# Fitting a helical minibinder to a bacterial UPF0175 family protein

A tyrosine sat in the middle of the binding site, on a loop between two helical stretches that offered leucines and other nonpolar side chains. It belonged to the target, a bacterial UPF0175 family protein, and its partner was a 94-residue minibinder. All structures and binding effects described here were computed, and confirming them would take experiments.

Target sequence: MSLLLDIPDTVLEAMRIPPQERAQRLKTELAVLLYAQGILPFSKACELAGMSRLEFSLLLGKRGIPRQYTEQDLQDDLNYAMRE

Starting binder: MSIMEKIEKVVEELAELAGDPKVQKQLRALLIIYEIVYYSPGLTKEQAKRYAKLTLEAMAEAISKVNKSEKAKELLKEIGELMNEEIDEKFAQQ

Folding the sequences together gives this model.
Amino acid sequence: MSLLLDIPDTVLEAMRIPPQERAQRLKTELAVLLYAQGILPFSKACELAGMSRLEFSLLLGKRGIPRQYTEQDLQDDLNYAMRE
Amino acid sequence: MSIMEKIEKVVEELAELAGDPKVQKQLRALLIIYEIVYYSPGLTKEQAKRYAKLTLEAMAEAISKVNKSEKAKELLKEIGELMNEEIDEKFAQQ
């Protein structure tokens, strides 16, 4: 069962986001915020954003959101990239 | 042109040299991994260089499956030099 959010029209009209991009942008920003606050684990934040682990990792890095990037994380990402 | 932009350009030259769409996808994913390393807070300079070296070695492995030319080796060397330069610059500004 999915959660539906009702955002008032006056709030949507005030958004400086093209209408067709609003839903995805809201999901992305929620994923980043909920991950940064420790509410969602990394994999669920990726799922909410609709992003691969590499895409979401890069986004977090560019946003300056702290996370430990360990040698194991690197090895996992390298293995992922090198899959046939 | 920033060092990161130079790295992106040389990796794209390597991908074009590879030709094979699967290897091109691998090389572009490895570029993203280097960018993750670069933007990661909390790494020491030595860690960042070690992670960049491992990423470069994966690029070398990927291209070697389809191209072993001197041009491929030349591009890989250039990528490695640019990565080291960028990491040195990052930590010099702290």

That tyrosine was target Y69. In the starting model, binder helix 2 ran from target E84 and A81 across to target L54, L58 and K62. Binder helix 3 followed target Y69, E71, L74, L78 and M82. Each step made one mutation in the running best, the best binder up to that point, and only improvements were carried forward.

## Where helices 2 and 3 met the target

Step 1 changed Y to P at position 39, at the end of helix 2, and was predicted to reduce affinity greatly compared with the running best. Binder Y39 had rested against target L58, G61 and K62, whereas proline made no lasting contact, and binder A29 also lost target A81. Proline lacks a backbone NH, so it may have distorted the helix besides removing the ring.

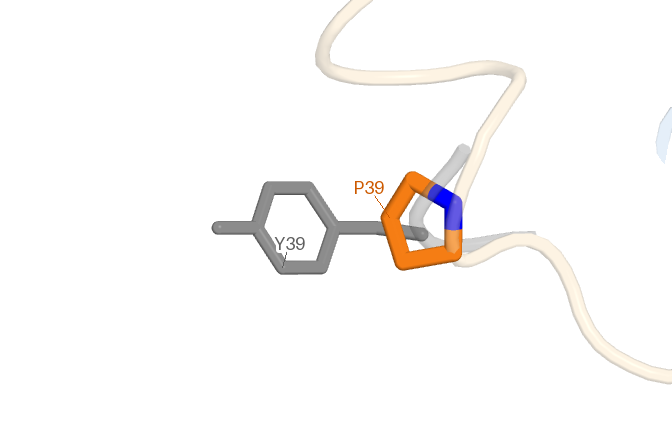
Y to P at position 39, with the old binder laid onto the new pose, the old side chain gray and the new one orange; target residues, blue in other close-ups, were too distant to draw. These views use one predicted model apiece and draw its polar contacts as dashes; a bond that most other predictions lack is treated as absent in the text.

Step 2 changed T to M at position 55, in helix 3, and the computed consequence was much weaker binding. Threonine had touched target L78, and methionine reached L74 as well. However, binder Y51 lost target Y69 and T70, and binder E61 lost target M82. The longer side chain probably gained its contact by displacing its neighbours.

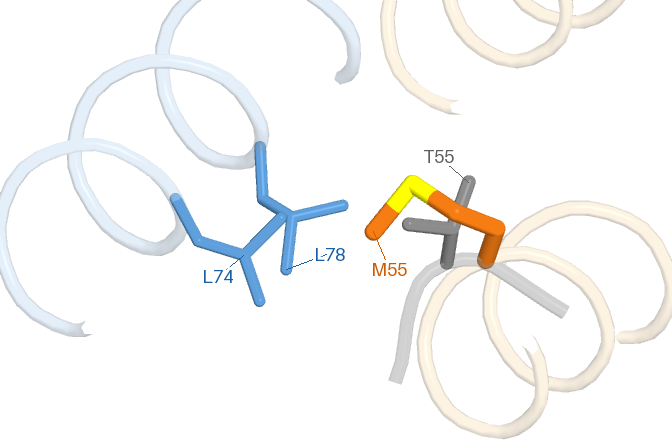
T to M at position 55, with target L74 and L78.

Carrying Y to Q at position 51, in helix 3, the binder of step 3 formed a far weaker predicted interaction than the running best. Binder Y51 had lain against target Y69, T70, E71 and L74 and hydrogen-bonded to the E71 backbone. The mutant could not be placed reliably on the target, so blaming the loss of the broad ring remained an inference.

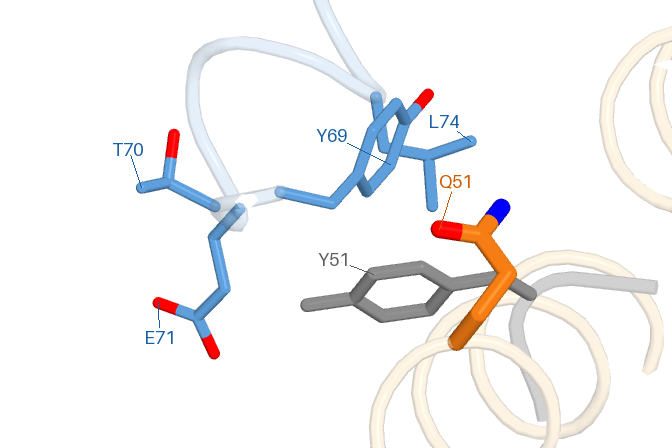
Y to Q at position 51, with target Y69, T70, E71 and L74.

Step 4, K to R at position 65, was modelled as roughly affinity-neutral. Far along helix 3, both side chains only grazed target M82, so exchanging one long, positive residue for another presumably changed little.

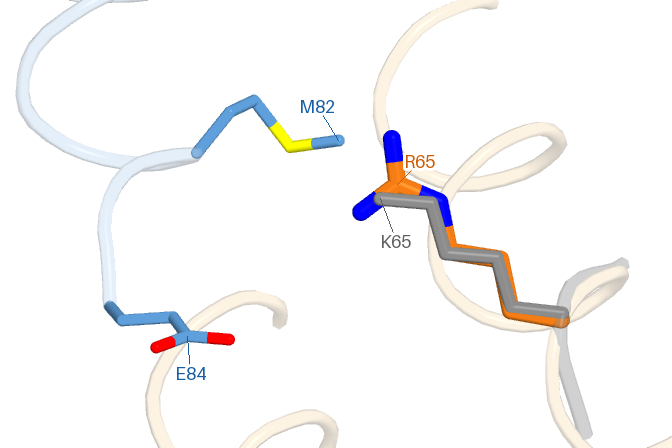
K to R at position 65, with target M82 and E84.

Step 5 changed L to M at position 43, in the loop between helices 2 and 3, and was predicted to leave affinity about the same. Leucine had brushed target Y69, and methionine settled against it more fully. The closer contact brought no evident benefit, and leucine stayed.

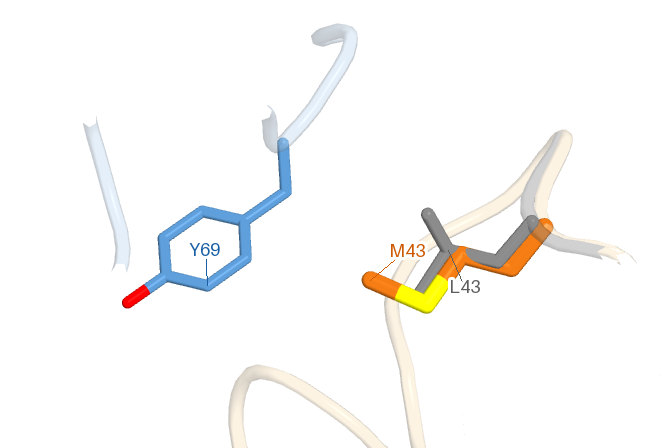
L to M at position 43, with target Y69.

In step 6, the expected consequence of Y to S at position 51 was weakened binding. Serine kept none of the tyrosine's steady contacts, and binder Q26 and A29 lost target M82 and A81. New contacts elsewhere, including binder L54 with target L78, did not compensate. Together with glutamine, serine suggested that a smaller polar side chain could not stand in for the aromatic ring.

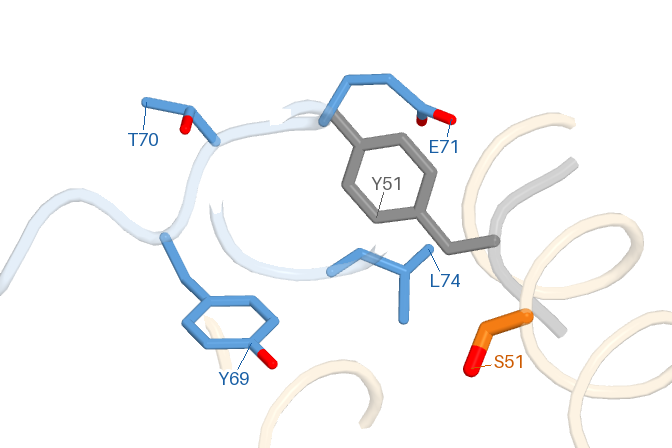
Y to S at position 51, with target Y69, T70, E71 and L74.

## Around the target's C-terminal end

With K to Y at position 22, in helix 2, the binder of step 7 roughly matched the running best in predicted binding. Lysine had lain against target E84, while tyrosine found no steady partner. Chain ends are often mobile, which may be why this contact seemed dispensable. The starting binder remained the running best.

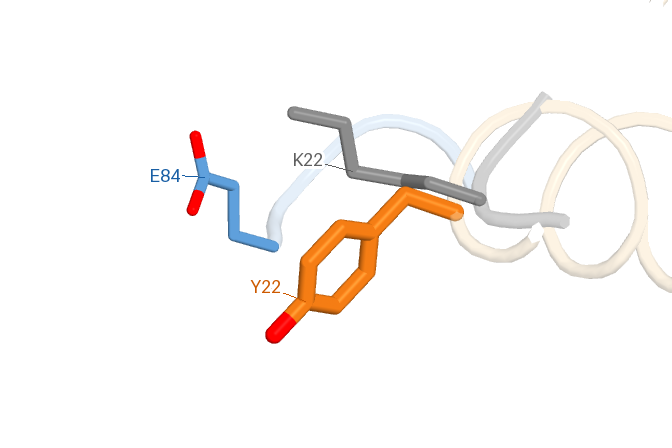
K to Y at position 22, with target E84.

Step 8, A to T at position 29 in helix 2, was computed to be affinity-enhancing. Both residues sat against target A81, and binder Q26 stopped packing against target M82, so the contacts did not explain the gain. The slightly larger threonine may have filled the space more snugly. T29 was carried forward.

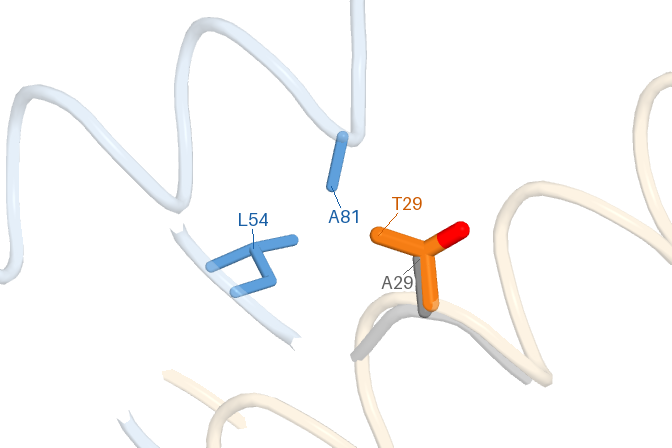
A to T at position 29, with target L54 and A81.

Step 9 changed A to W at position 62, in helix 3, and was predicted to reduce affinity relative to the new running best. Alanine had touched target M82; tryptophan added R83, E84 and a hydrogen bond to the A81 backbone. Meanwhile, binder Q26 switched its hydrogen bond from the backbone of target M82 to that of A81, and binder T55 and A58 lost target L78 and M82, respectively. Accommodating the bulky ring apparently cost more than it returned.

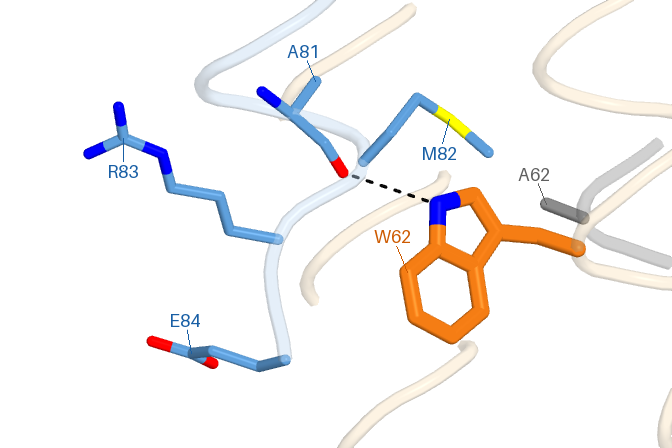
A to W at position 62, with target A81, M82, R83 and E84.

Step 10 changed A to G at position 58, in helix 3, with essentially preserved binding as the modelled result. Alanine had packed against target M82, which glycine hardly reached. Binder T55 lost target L78 while binder T29 gained target Y80, perhaps an even trade. Alanine was retained.

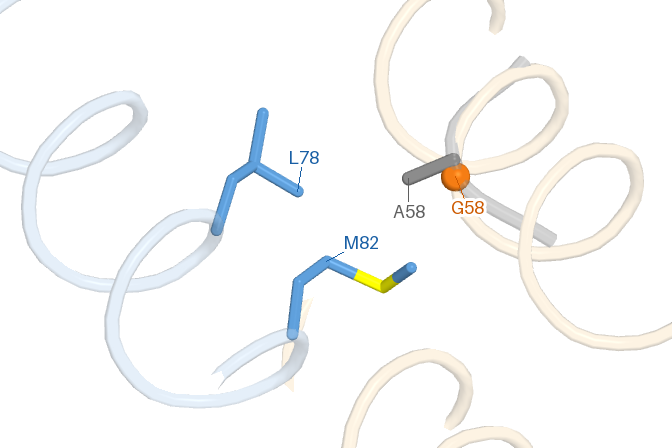
A to G at position 58, with target L78 and M82.

## The binder loop and its flanking helices

Carrying S to N at position 40, in the loop after helix 2, the binder of step 11 formed a far stronger predicted interaction than the running best. Serine had only skimmed target Y69, whereas asparagine hydrogen-bonded to the backbone of target R67. Binder P41 gained target G64 and I65, and binder Q26 regained its packing with target M82, although binder Y39 lost target L58 and binder A58 loosened from target M82.

Loops often leave backbone groups free for hydrogen bonding, and the longer amide plausibly reached one and drew the two loops together. N40 joined T29 in the running best.

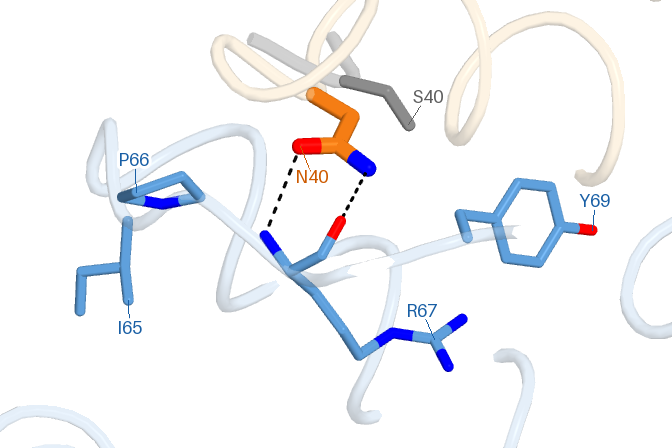
S to N at position 40, with target I65, P66, R67 and Y69.

Step 12, A to L at position 58, came out as about affinity-neutral in the prediction and was not kept. Leucine restored packing with target M82, but binder R50 and L54 stopped packing against target E71. Like glycine earlier, it suggested that this position tolerated a range of sizes.

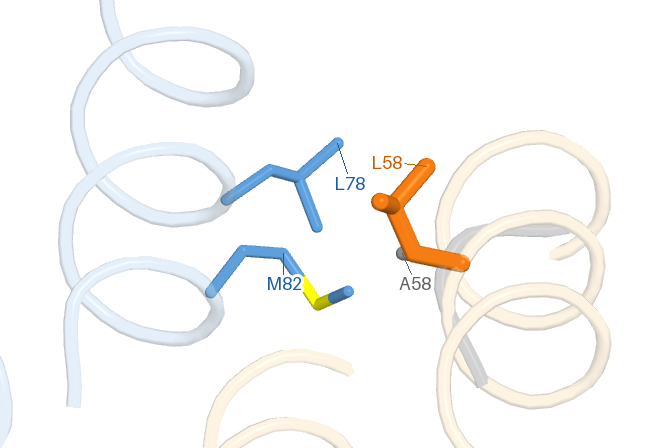
A to L at position 58, with target L78 and M82.

Step 13 changed P to K at position 41, in the binder loop, and was predicted to lower affinity. Proline had nestled against target G64, I65 and P66. Lysine kept only G64, although binder Y39 recovered target L58. The compact, rigid ring probably both fitted the target loop and steadied the binder's own.

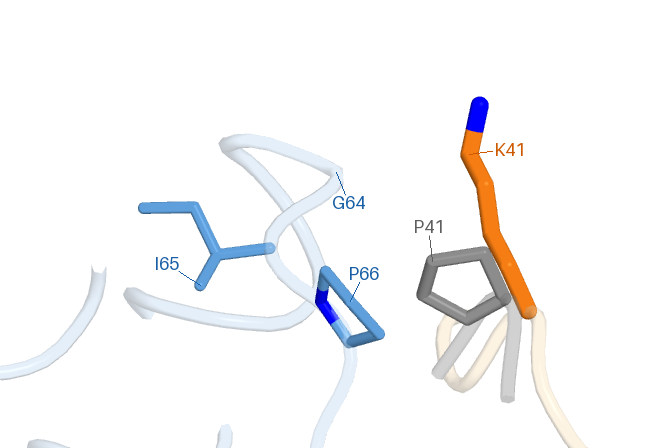
P to K at position 41, with target G64, I65 and P66.

In step 14, the computed consequence of R to Q at position 50, in helix 3, was largely unchanged binding. Arginine's salt bridge and packing with target E71 gave way to a hydrogen bond with the same residue. A neutral polar partner therefore seemed sufficient, but without a gain the mutation was dropped.

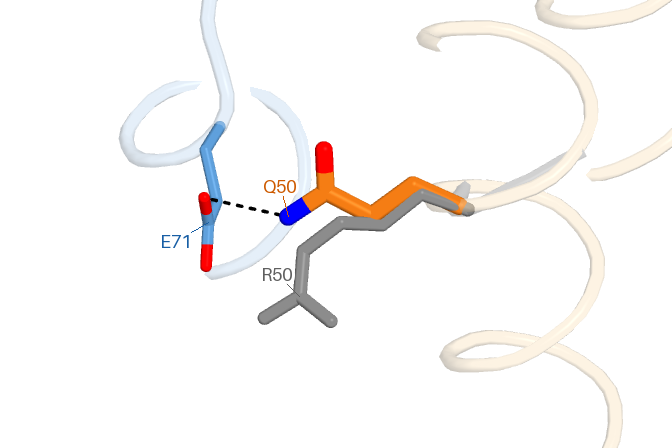
R to Q at position 50, with target E71.

With I to H at position 36, in helix 2, the binder of step 15 was expected to bind more weakly than the running best. Isoleucine had fitted among target L54, S57, L58 and Y69, and histidine kept all but L54. Its flat, polar ring likely suited this leucine-lined patch less well than a branched hydrocarbon.

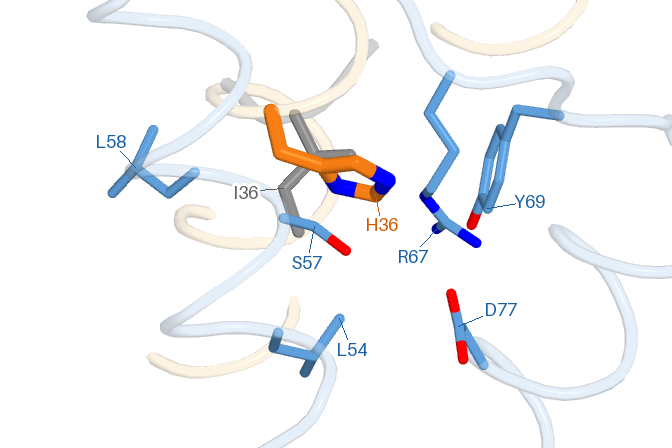
I to H at position 36, with nearby target residues including L54, S57, L58 and Y69.

Step 16, Y to F at position 34 in helix 2, was modelled as close to affinity-neutral. Neither ring made steady contact with the target, so the hydroxyl appeared to matter little. Binder I33 lost target L54 without evident cost, and tyrosine stayed.

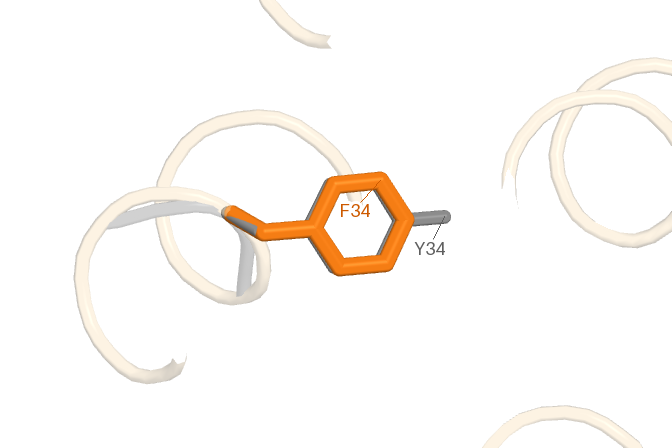
Y to F at position 34, with no target residue near enough to draw.

## The interface as a whole

The best design overall carried A to T at position 29 and S to N at position 40. It was predicted to bind far better than the starting binder, with a confidently modelled interface.

Final binder: MSIMEKIEKVVEELAELAGDPKVQKQLRTLLIIYEIVYYNPGLTKEQAKRYAKLTLEAMAEAISKVNKSEKAKELLKEIGELMNEEIDEKFAQQ

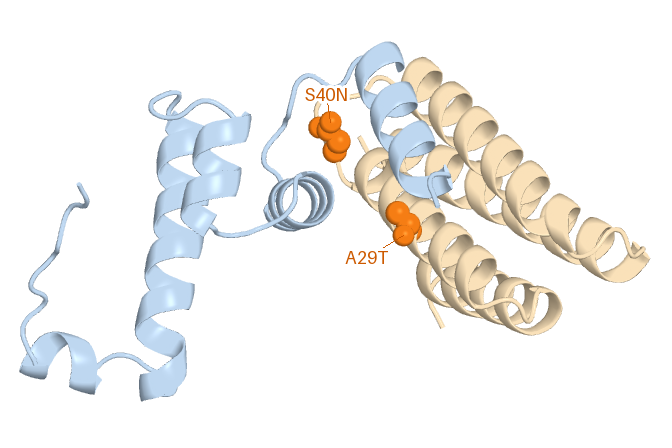
The final complex, with the target pale blue, the binder pale orange and the mutated side chains T29 and N40 as orange spheres.

The predictions favored a binder that held the target's central loop and the helices on either side. At the loop, they favored asparagine at binder position 40 to bond with the target R67 backbone, proline at 41 against target G64 to P66, and tyrosine at 51 across target Y69 to E71 and L74. Along helix 2, they favored threonine at 29 against target A81, a branched hydrophobic residue at 36 against target L54 and L58, and tyrosine over proline at 39. Binder Q26, L30, I33, L54 and E61 also made contacts but were never varied.

Binder positions 22, 34, 43, 50, 58 and 65 tolerated the mutations tried without predicted gain. The predictions disfavored proline at 39, smaller polar residues at 51, histidine at 36 and lysine at 41. They also favored keeping positions 55 and 62 small, since larger side chains there touched more of the target while disturbing contacts elsewhere.